Mutating a minibinder against the ribonuclease VapC

The target, bacterial ribonuclease VapC: MKAYVLDTNVFVAAFRSDIGGSRQVLEAARARRFDLLLSVPLMLEYESVLTRPEHLAASRASKEDVSAVLDELASVGKRVELMIRTRPRLPDPNDWMVLETAINGRADAIVTFNDRDFRPVATRFRCSVVRPGEVIRGLAEETE

The starting binder, 66 residues long: MKYLEWLKENMSEEEFFRVFYKPVKKYLKKKGIKDFPKNYDELYEFIEENRKKGISVSDFLRAEKE

Computed backbone of the complex, before any changes:
Amino acid sequence: MKAYVLDTNVFVAAFRSDIGGSRQVLEAARARRFDLLLSVPLMLEYESVLTRPEHLAASRASKEDVSAVLDELASVGKRVELMIRTRPRLPDPNDWMVLETAINGRADAIVTFNDRDFRPVATRFRCSVVRPGEVIRGLAEETE
Amino acid sequence: MKYLEWLKENMSEEEFFRVFYKPVKKYLKKKGIKDFPKNYDELYEFIEENRKKGISVSDFLRAEKE
Repeated sequence: MKAYVLDTNVFVAAFRSDIGGSRQVLEAARARRFDLLLSVPLMLEYESVLTRPEHLAASRASKEDVSAVLDELASVGKRVELMIRTRPRLPDPNDWMVLETAINGRADAIVTFNDRDFRPVATRFRCSVVRPGEVIRGLAEETE
Repeated sequence: MKYLEWLKENMSEEEFFRVFYKPVKKYLKKKGIKDFPKNYDELYEFIEENRKKGISVSDFLRAEKE
């Protein structure tokens, strides 16, 4: 069973389209076809990004729709314990949450559309950086 | 399991209070409300009730950043 951390841009894409690799990755997580790794800071970031007015408008989702997805993630995901700090002073708070969850959870991969930013650091910890389509292709090969 | 319940189970009461107290206080001050939750139980209940009303955890956190 592979363990993955999903970058927030995967969820943004999954909310905006009911077809495509990102939506399929979300469905695979719901079906427990991989171990979805979660931490408190990452879940807070998911809610923060997905409830931005521009993302709600683009996805035609309500805050209640976002809440329902987060409830599902909480039900299927594997928790990774991190020290929670109020007000971190990082250049990109989204990137550190993803990286820290992957490193502490010993993820096999970070799933993201922003692979250039993660790859140099993630590979030092033997964590791959892949796009949603690569995940779906890998899962299809396991089933067959 | 619900998202807020998941947060509670993955944070100590001290951490939960530390993370959410000031944001909630600032959010309420911006609304002109001066009666703030004063302990962990009141804070959790307040956040839970407001979530039922469509006010996300992030609405509180964003208030502190502003």

The site on VapC is mostly helical. Leu38, Val40, Met43, Leu44, Leu70 and Ala74 offer nonpolar surface, while its polar residues include Glu47, Ser48, Thr51, Lys63, Ser67 and Asp71. All structures and binding outcomes here are computed predictions, not measurements.

Each round makes one mutation in the reference, the best binder so far. A mutation is carried forward only if it improves on that reference.

Round 1. Binder Val57, in helix 4, hydrogen-bonds through its backbone to target Glu47. Is V57A a predicted gain, loss or wash?

Result: A loss. Ala57 only grazes Glu47, and nearby hydrogen bonds rearrange. Valine's bulk may help position the start of this helix.

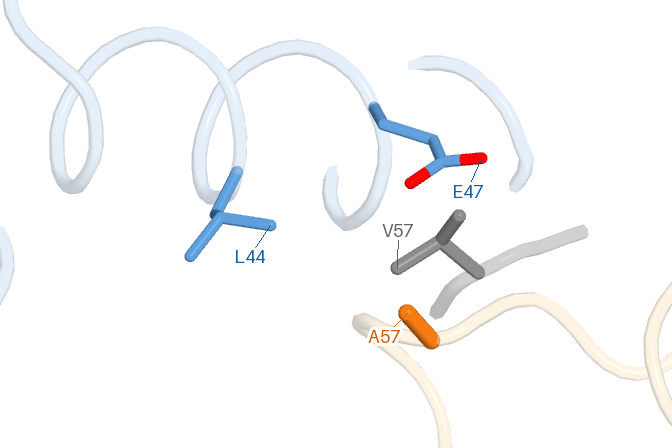
V57A beside target Leu44 and Glu47, with the old side chain in gray, the new one in orange and target residues in blue. These views use one predicted model apiece and draw its polar contacts as dashes; only those that persist from model to model count as bonds in the text.

Round 2. V57F puts an aromatic ring on the same residue, whose backbone bonds to target Glu47. Does it rate as positive, negative or null for predicted affinity?

Result: Negative, most likely. Phe57 keeps the bond and rests against Glu47, but binder Ser58 loses its backbone bond there, and binder Arg51 shifts its salt bridge from target Asp71 to Glu47. The ring may displace its neighbors.

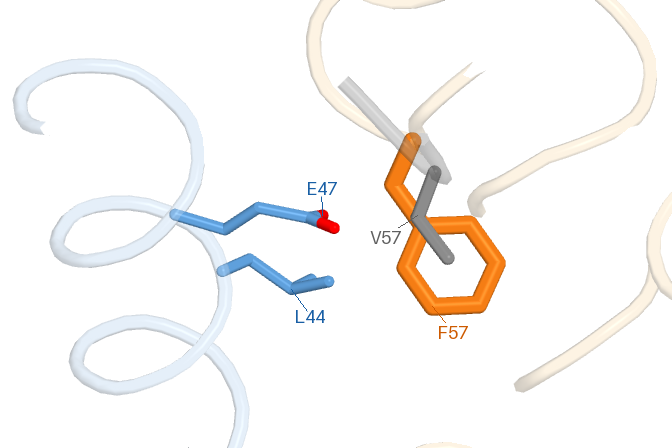
V57F, shown with target Leu44 and Glu47.

Round 3. Binder Trp6, in helix 1, lies against target Leu38, Ser39, Val40, Met43 and Ala74. Is W6V neutral as far as modelled binding goes?

Result: No, it is severely detrimental. The binder can no longer be placed reliably on the target. Valine is probably much too small to cover the largely nonpolar patch that tryptophan spans.

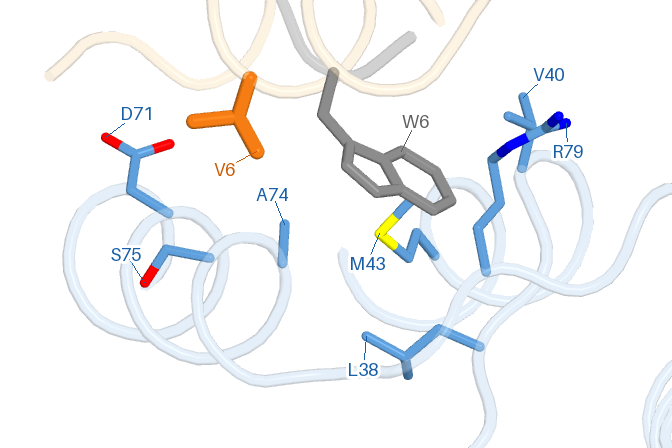
W6V among target residues including Leu38, Val40, Met43 and Ala74.

Round 4. Binder Lys2, in the opening loop, touches target Asp71 and forms a salt bridge with it. Is the target predicted to be bound less tightly after K2T?

Result: No, more tightly, and K2T joins the reference. Thr2 still touches Asp71, without the salt bridge. That charge pair appears dispensable, though the contacts do not explain the gain.

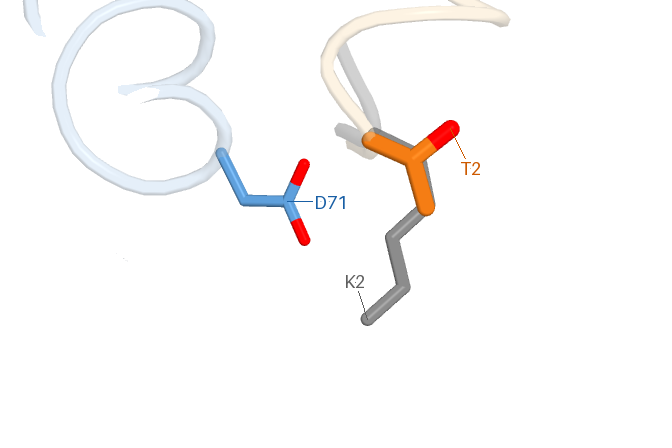
K2T next to target Asp71.

Round 5. Binder Ser58, in helix 4, sits against target Glu47 and Ser48 and hydrogen-bonds to both. Is predicted binding better after S58N, or not?

Result: It is worse. Asn58 keeps the packing and its backbone bond to Glu47 but loses serine's other hydrogen bonds. The larger amide may fit poorly so close to the target helix.

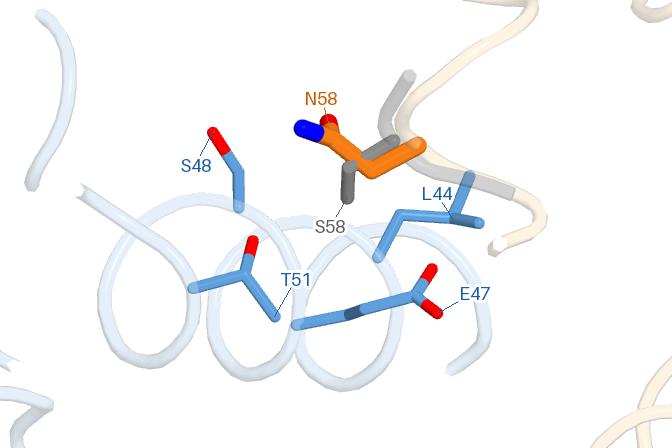
S58N with target Leu44, Glu47, Ser48 and Thr51.

Round 6. Binder Arg51, in helix 3, makes a hydrogen bond to target Ser67 and a salt bridge to target Asp71. Should we expect a gain, a loss or a wash from R51N?

Result: A wash, so arginine stays. Asn51 makes no lasting contact with the target, and binder Thr2 parts from Asp71. This salt bridge also seems to add little, perhaps because water competes for both charges.

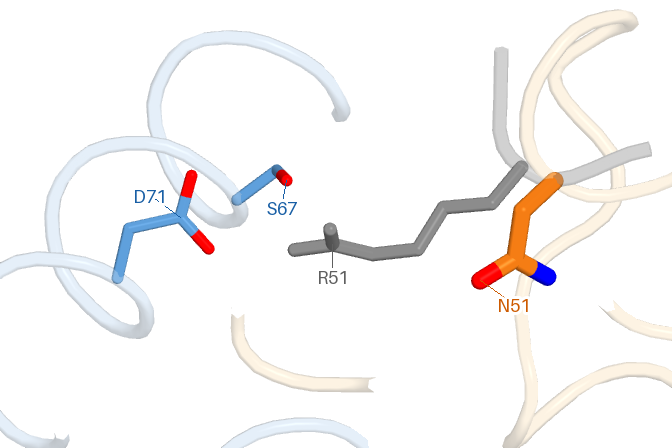
R51N near target Ser67 and Asp71.

Round 7. S58A removes the hydroxyl from binder Ser58, which touches and hydrogen-bonds to target Glu47 and Ser48. Is the effect on computed affinity positive, negative or null?

Result: Positive, most likely, and S58A enters the reference. Ala58 retains the packing and the backbone bond to Glu47, while binder Phe20 now meets target Leu44. Asparagine makes the same local contacts yet fares worse, which suggests that small size lets the binder settle closer.

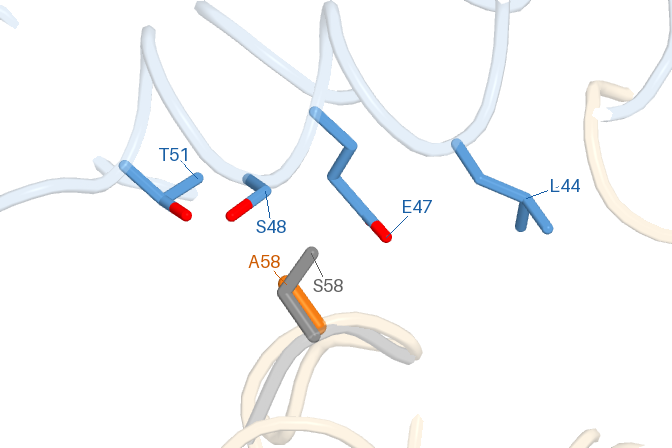
S58A with target Leu44, Glu47, Ser48 and Thr51.

Round 8. Binder Leu7, in helix 1, makes nonpolar contact with target Leu44. Is L7M a neutral change for predicted binding?

Result: No, it is detrimental. Met7 still touches Leu44, so the contacts give no clear cause. Leucine's branched, less flexible side chain may simply fit better.

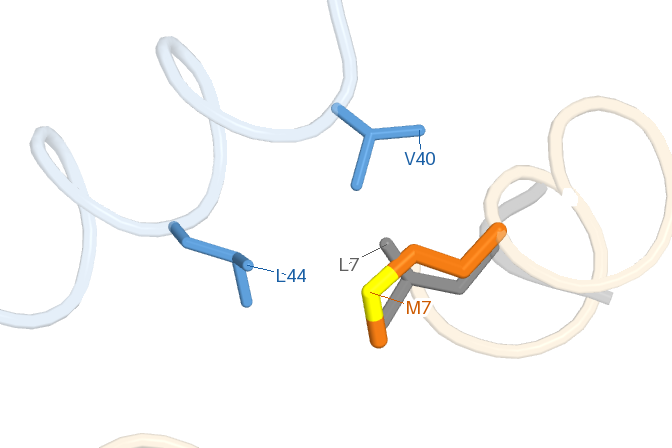
L7M beside target Val40 and Leu44.

Round 9. L7N swaps the same binder leucine, which leans on target Leu44, for a polar amide. Will the target be bound less tightly in the prediction?

Result: Yes, far less tightly, and no dependable binding arrangement emerges. An amide facing nonpolar surface probably gives up water without finding new hydrogen-bond partners.

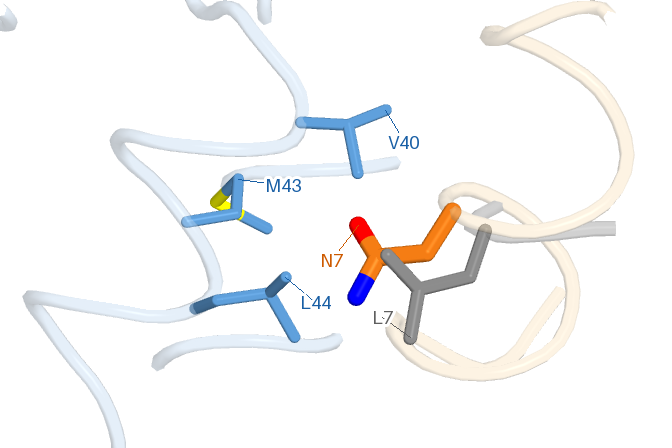
L7N beside target Val40, Met43 and Leu44.

Round 10. Binder Gly54, in a loop, just brushes target Lys63 and Glu64. Is modelled binding better after G54K, or not?

Result: No, it is worse. Lys54 reaches Glu64 and forms a salt bridge, but binder Arg51 loses a hydrogen bond to the backbone of target Ser67. The loop may need a backbone shape that glycine adopts more easily.

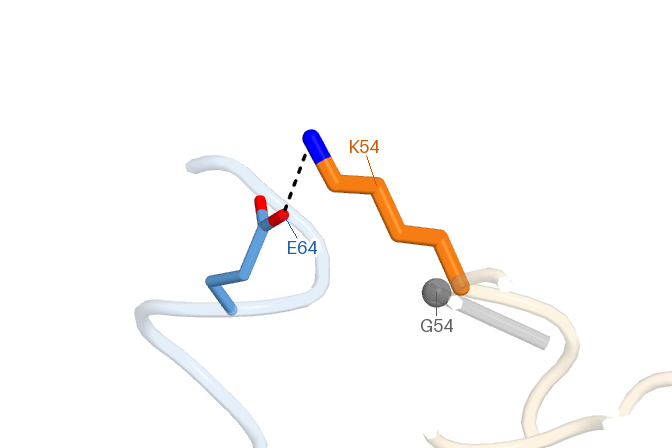
G54K next to target Glu64.

Round 11. Binder Arg51 hydrogen-bonds to the side chain and backbone of target Ser67 and pairs with target Asp71. What is the prediction for R51Y: gain, loss or wash?

Result: A gain, and the reference takes on R51Y. Tyr51 gives up the salt bridge but lies against Ser67 and hydrogen-bonds to it. Binder Gly54 gains a backbone bond to target Lys63, and binder Arg62 is no longer near that like charge. Binder Tyr3 switches its hydrogen bond from target Met43 to Glu47, while binder Asn10 loses one to target Arg79. The ring may seat this region in a way that neither arginine nor asparagine does.

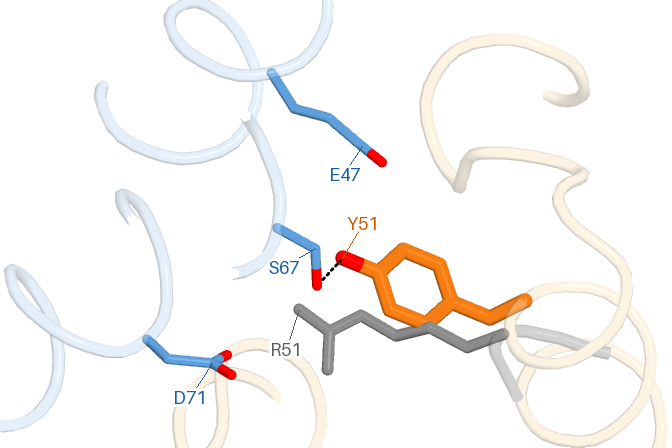
R51Y with target Glu47, Ser67 and Asp71.

Round 12. In the updated reference, binder Val57 still bonds through its backbone to target Glu47. How does V57A rate here for predicted affinity: positive, negative or null?

Result: Negative again, most likely. This time Ala57 keeps the bond, so target contacts do not account for the loss. Valine may support the binder's own fold.

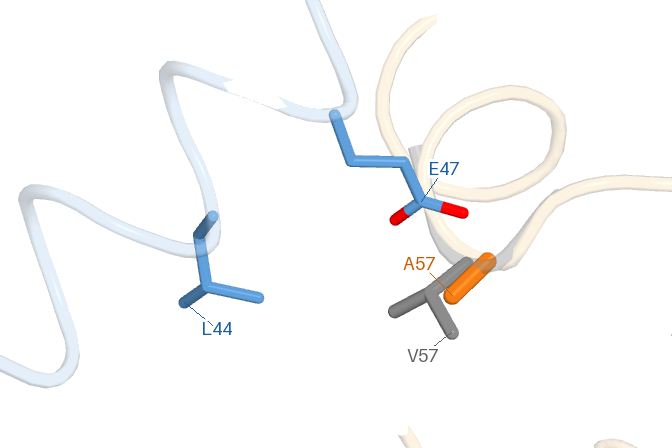
V57A, shown with target Leu44 and Glu47.

Round 13. Binder Tyr3, in helix 1, nestles against target Met43, Glu47 and Leu70, with a side-chain hydrogen bond to Glu47 and a backbone one to Asp71. Is Y3L neutral for computed binding?

Result: No, it is highly detrimental. Leu3 still meets Met43 and Glu47 and keeps the backbone bond, but loses Leu70 and the bond to Glu47. Binder Tyr51 also stops packing against target Ser67. Leucine probably lacks the reach to span this surface.

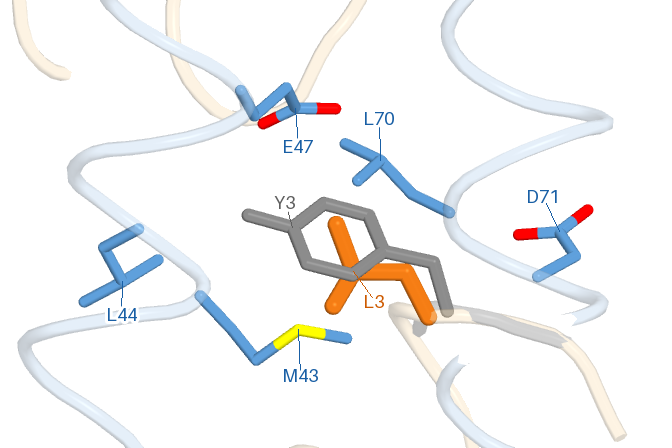
Y3L among target Met43, Leu44, Glu47, Leu70 and Asp71.

Round 14. Binder Glu45, in helix 3, has no persistent contact with the target. Is VapC expected to be bound less tightly after the charge reversal E45K?

Result: No, about equally tightly, and the reference is unchanged. Lys45 does not engage the target either, which probably explains the tolerance.

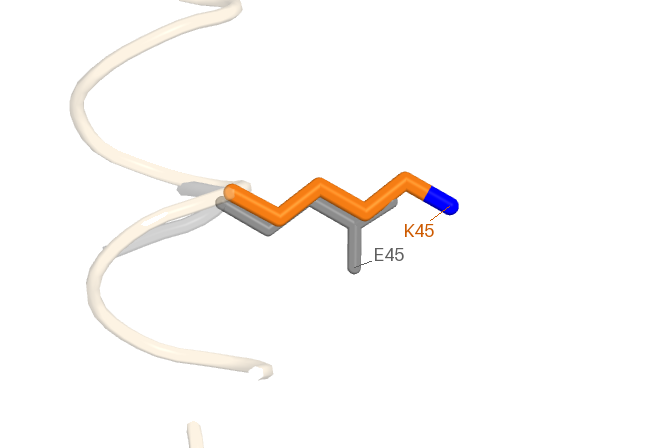
E45K, with no target residue near enough to be drawn.

Round 15. Binder Arg62, in helix 4, hydrogen-bonds to target Thr51 and the backbone of target Ser48. Does R62E make predicted binding better, or not?

Result: It makes it worse. Glu62 trades those bonds for one to the Ser48 side chain, and binder Asn10 regains its bond to target Arg79. Glutamate is shorter and cannot donate to a backbone carbonyl, a likely reason for the loss.

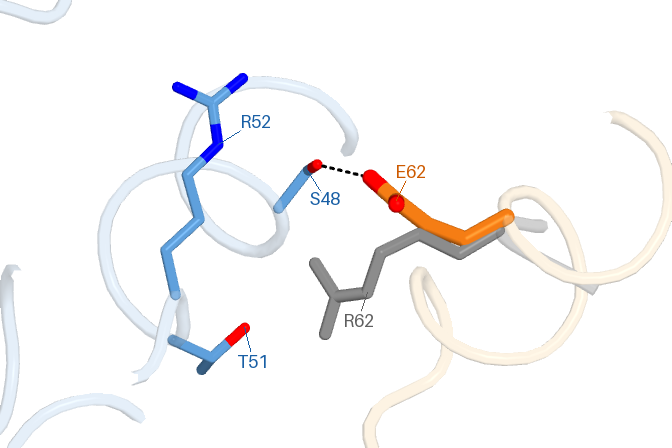
R62E near target Ser48, Thr51 and Arg52.

Round 16. Binder Met11, in the loop after helix 1, touches target Val40. Is M11L a computed gain, loss or wash?

Result: A wash, so methionine stays. Leu11 covers Val40 too, and binder Asn10 picks up a hydrogen bond to target Arg79. Either nonpolar side chain seems adequate.

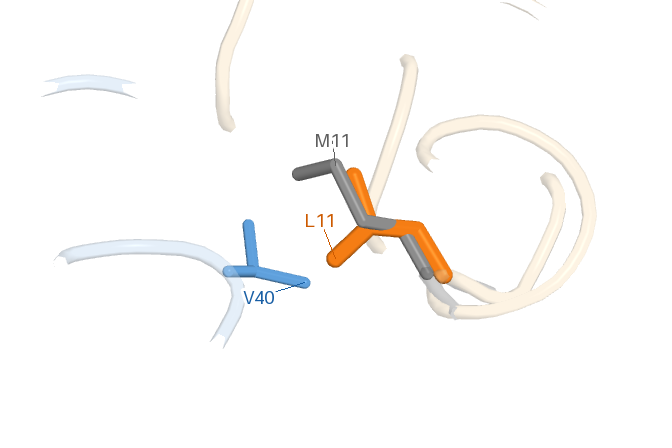
M11L next to target Val40.

Round 17. Y3W enlarges the ring of binder Tyr3, which contacts target Met43, Glu47 and Leu70 and hydrogen-bonds to Glu47 and Asp71. Is this neutral as far as predicted binding goes?

Result: Yes, roughly neutral, so tyrosine remains. Trp3 preserves those interactions and adds target Leu44. Binder Trp6 loses touch with target Leu38, while binder Asn10 bonds to target Arg79. Set beside Y3L, this suggests that the position needs a large ring able to donate a hydrogen bond.

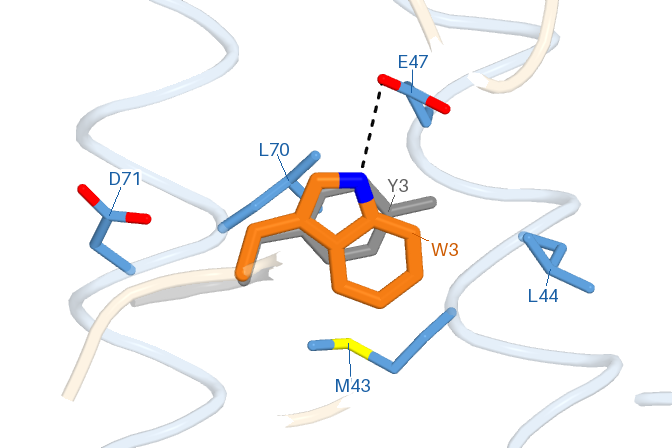
Y3W among target Met43, Leu44, Glu47, Leu70 and Asp71.

The best design overall carries K2T, S58A and R51Y. Its interface is modelled with confidence, and it is predicted to bind far better than the starting binder.

Its sequence: MTYLEWLKENMSEEEFFRVFYKPVKKYLKKKGIKDFPKNYDELYEFIEENYKKGISVADFLRAEKE

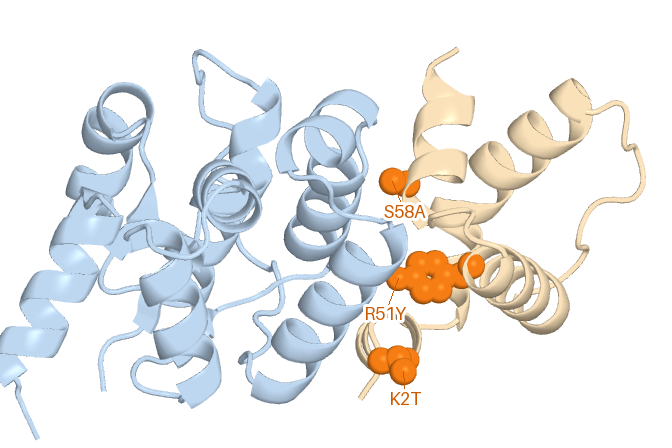
The whole final complex, with the target in pale blue, the binder in pale orange and the side chains changed by K2T, R51Y and S58A as orange spheres.

Against VapC, the predictions favor a binder whose first helix covers the target's nonpolar patch around Val40, Met43 and Leu44. That calls for tyrosine or tryptophan at binder position 3, tryptophan at 6 and leucine at 7, with methionine or leucine nearby at 11. Shrinking the aromatic residues or making position 7 polar brings the largest predicted losses.

On the polar side, they favor close fit: tyrosine at binder position 51 against target Ser67, glycine at 54, valine at 57 and a small alanine at 58 against target Glu47 and Ser48. Arginine at 62 supplies hydrogen bonds, and threonine is preferred to lysine at 2. The predictions argue against extra bulk at 54 or 58, resizing 57 and reversing the charge at 62. Salt bridges alone are a poor guide here, since those at binder positions 2 and 51 can go and a new one at 54 accompanies weaker predicted binding.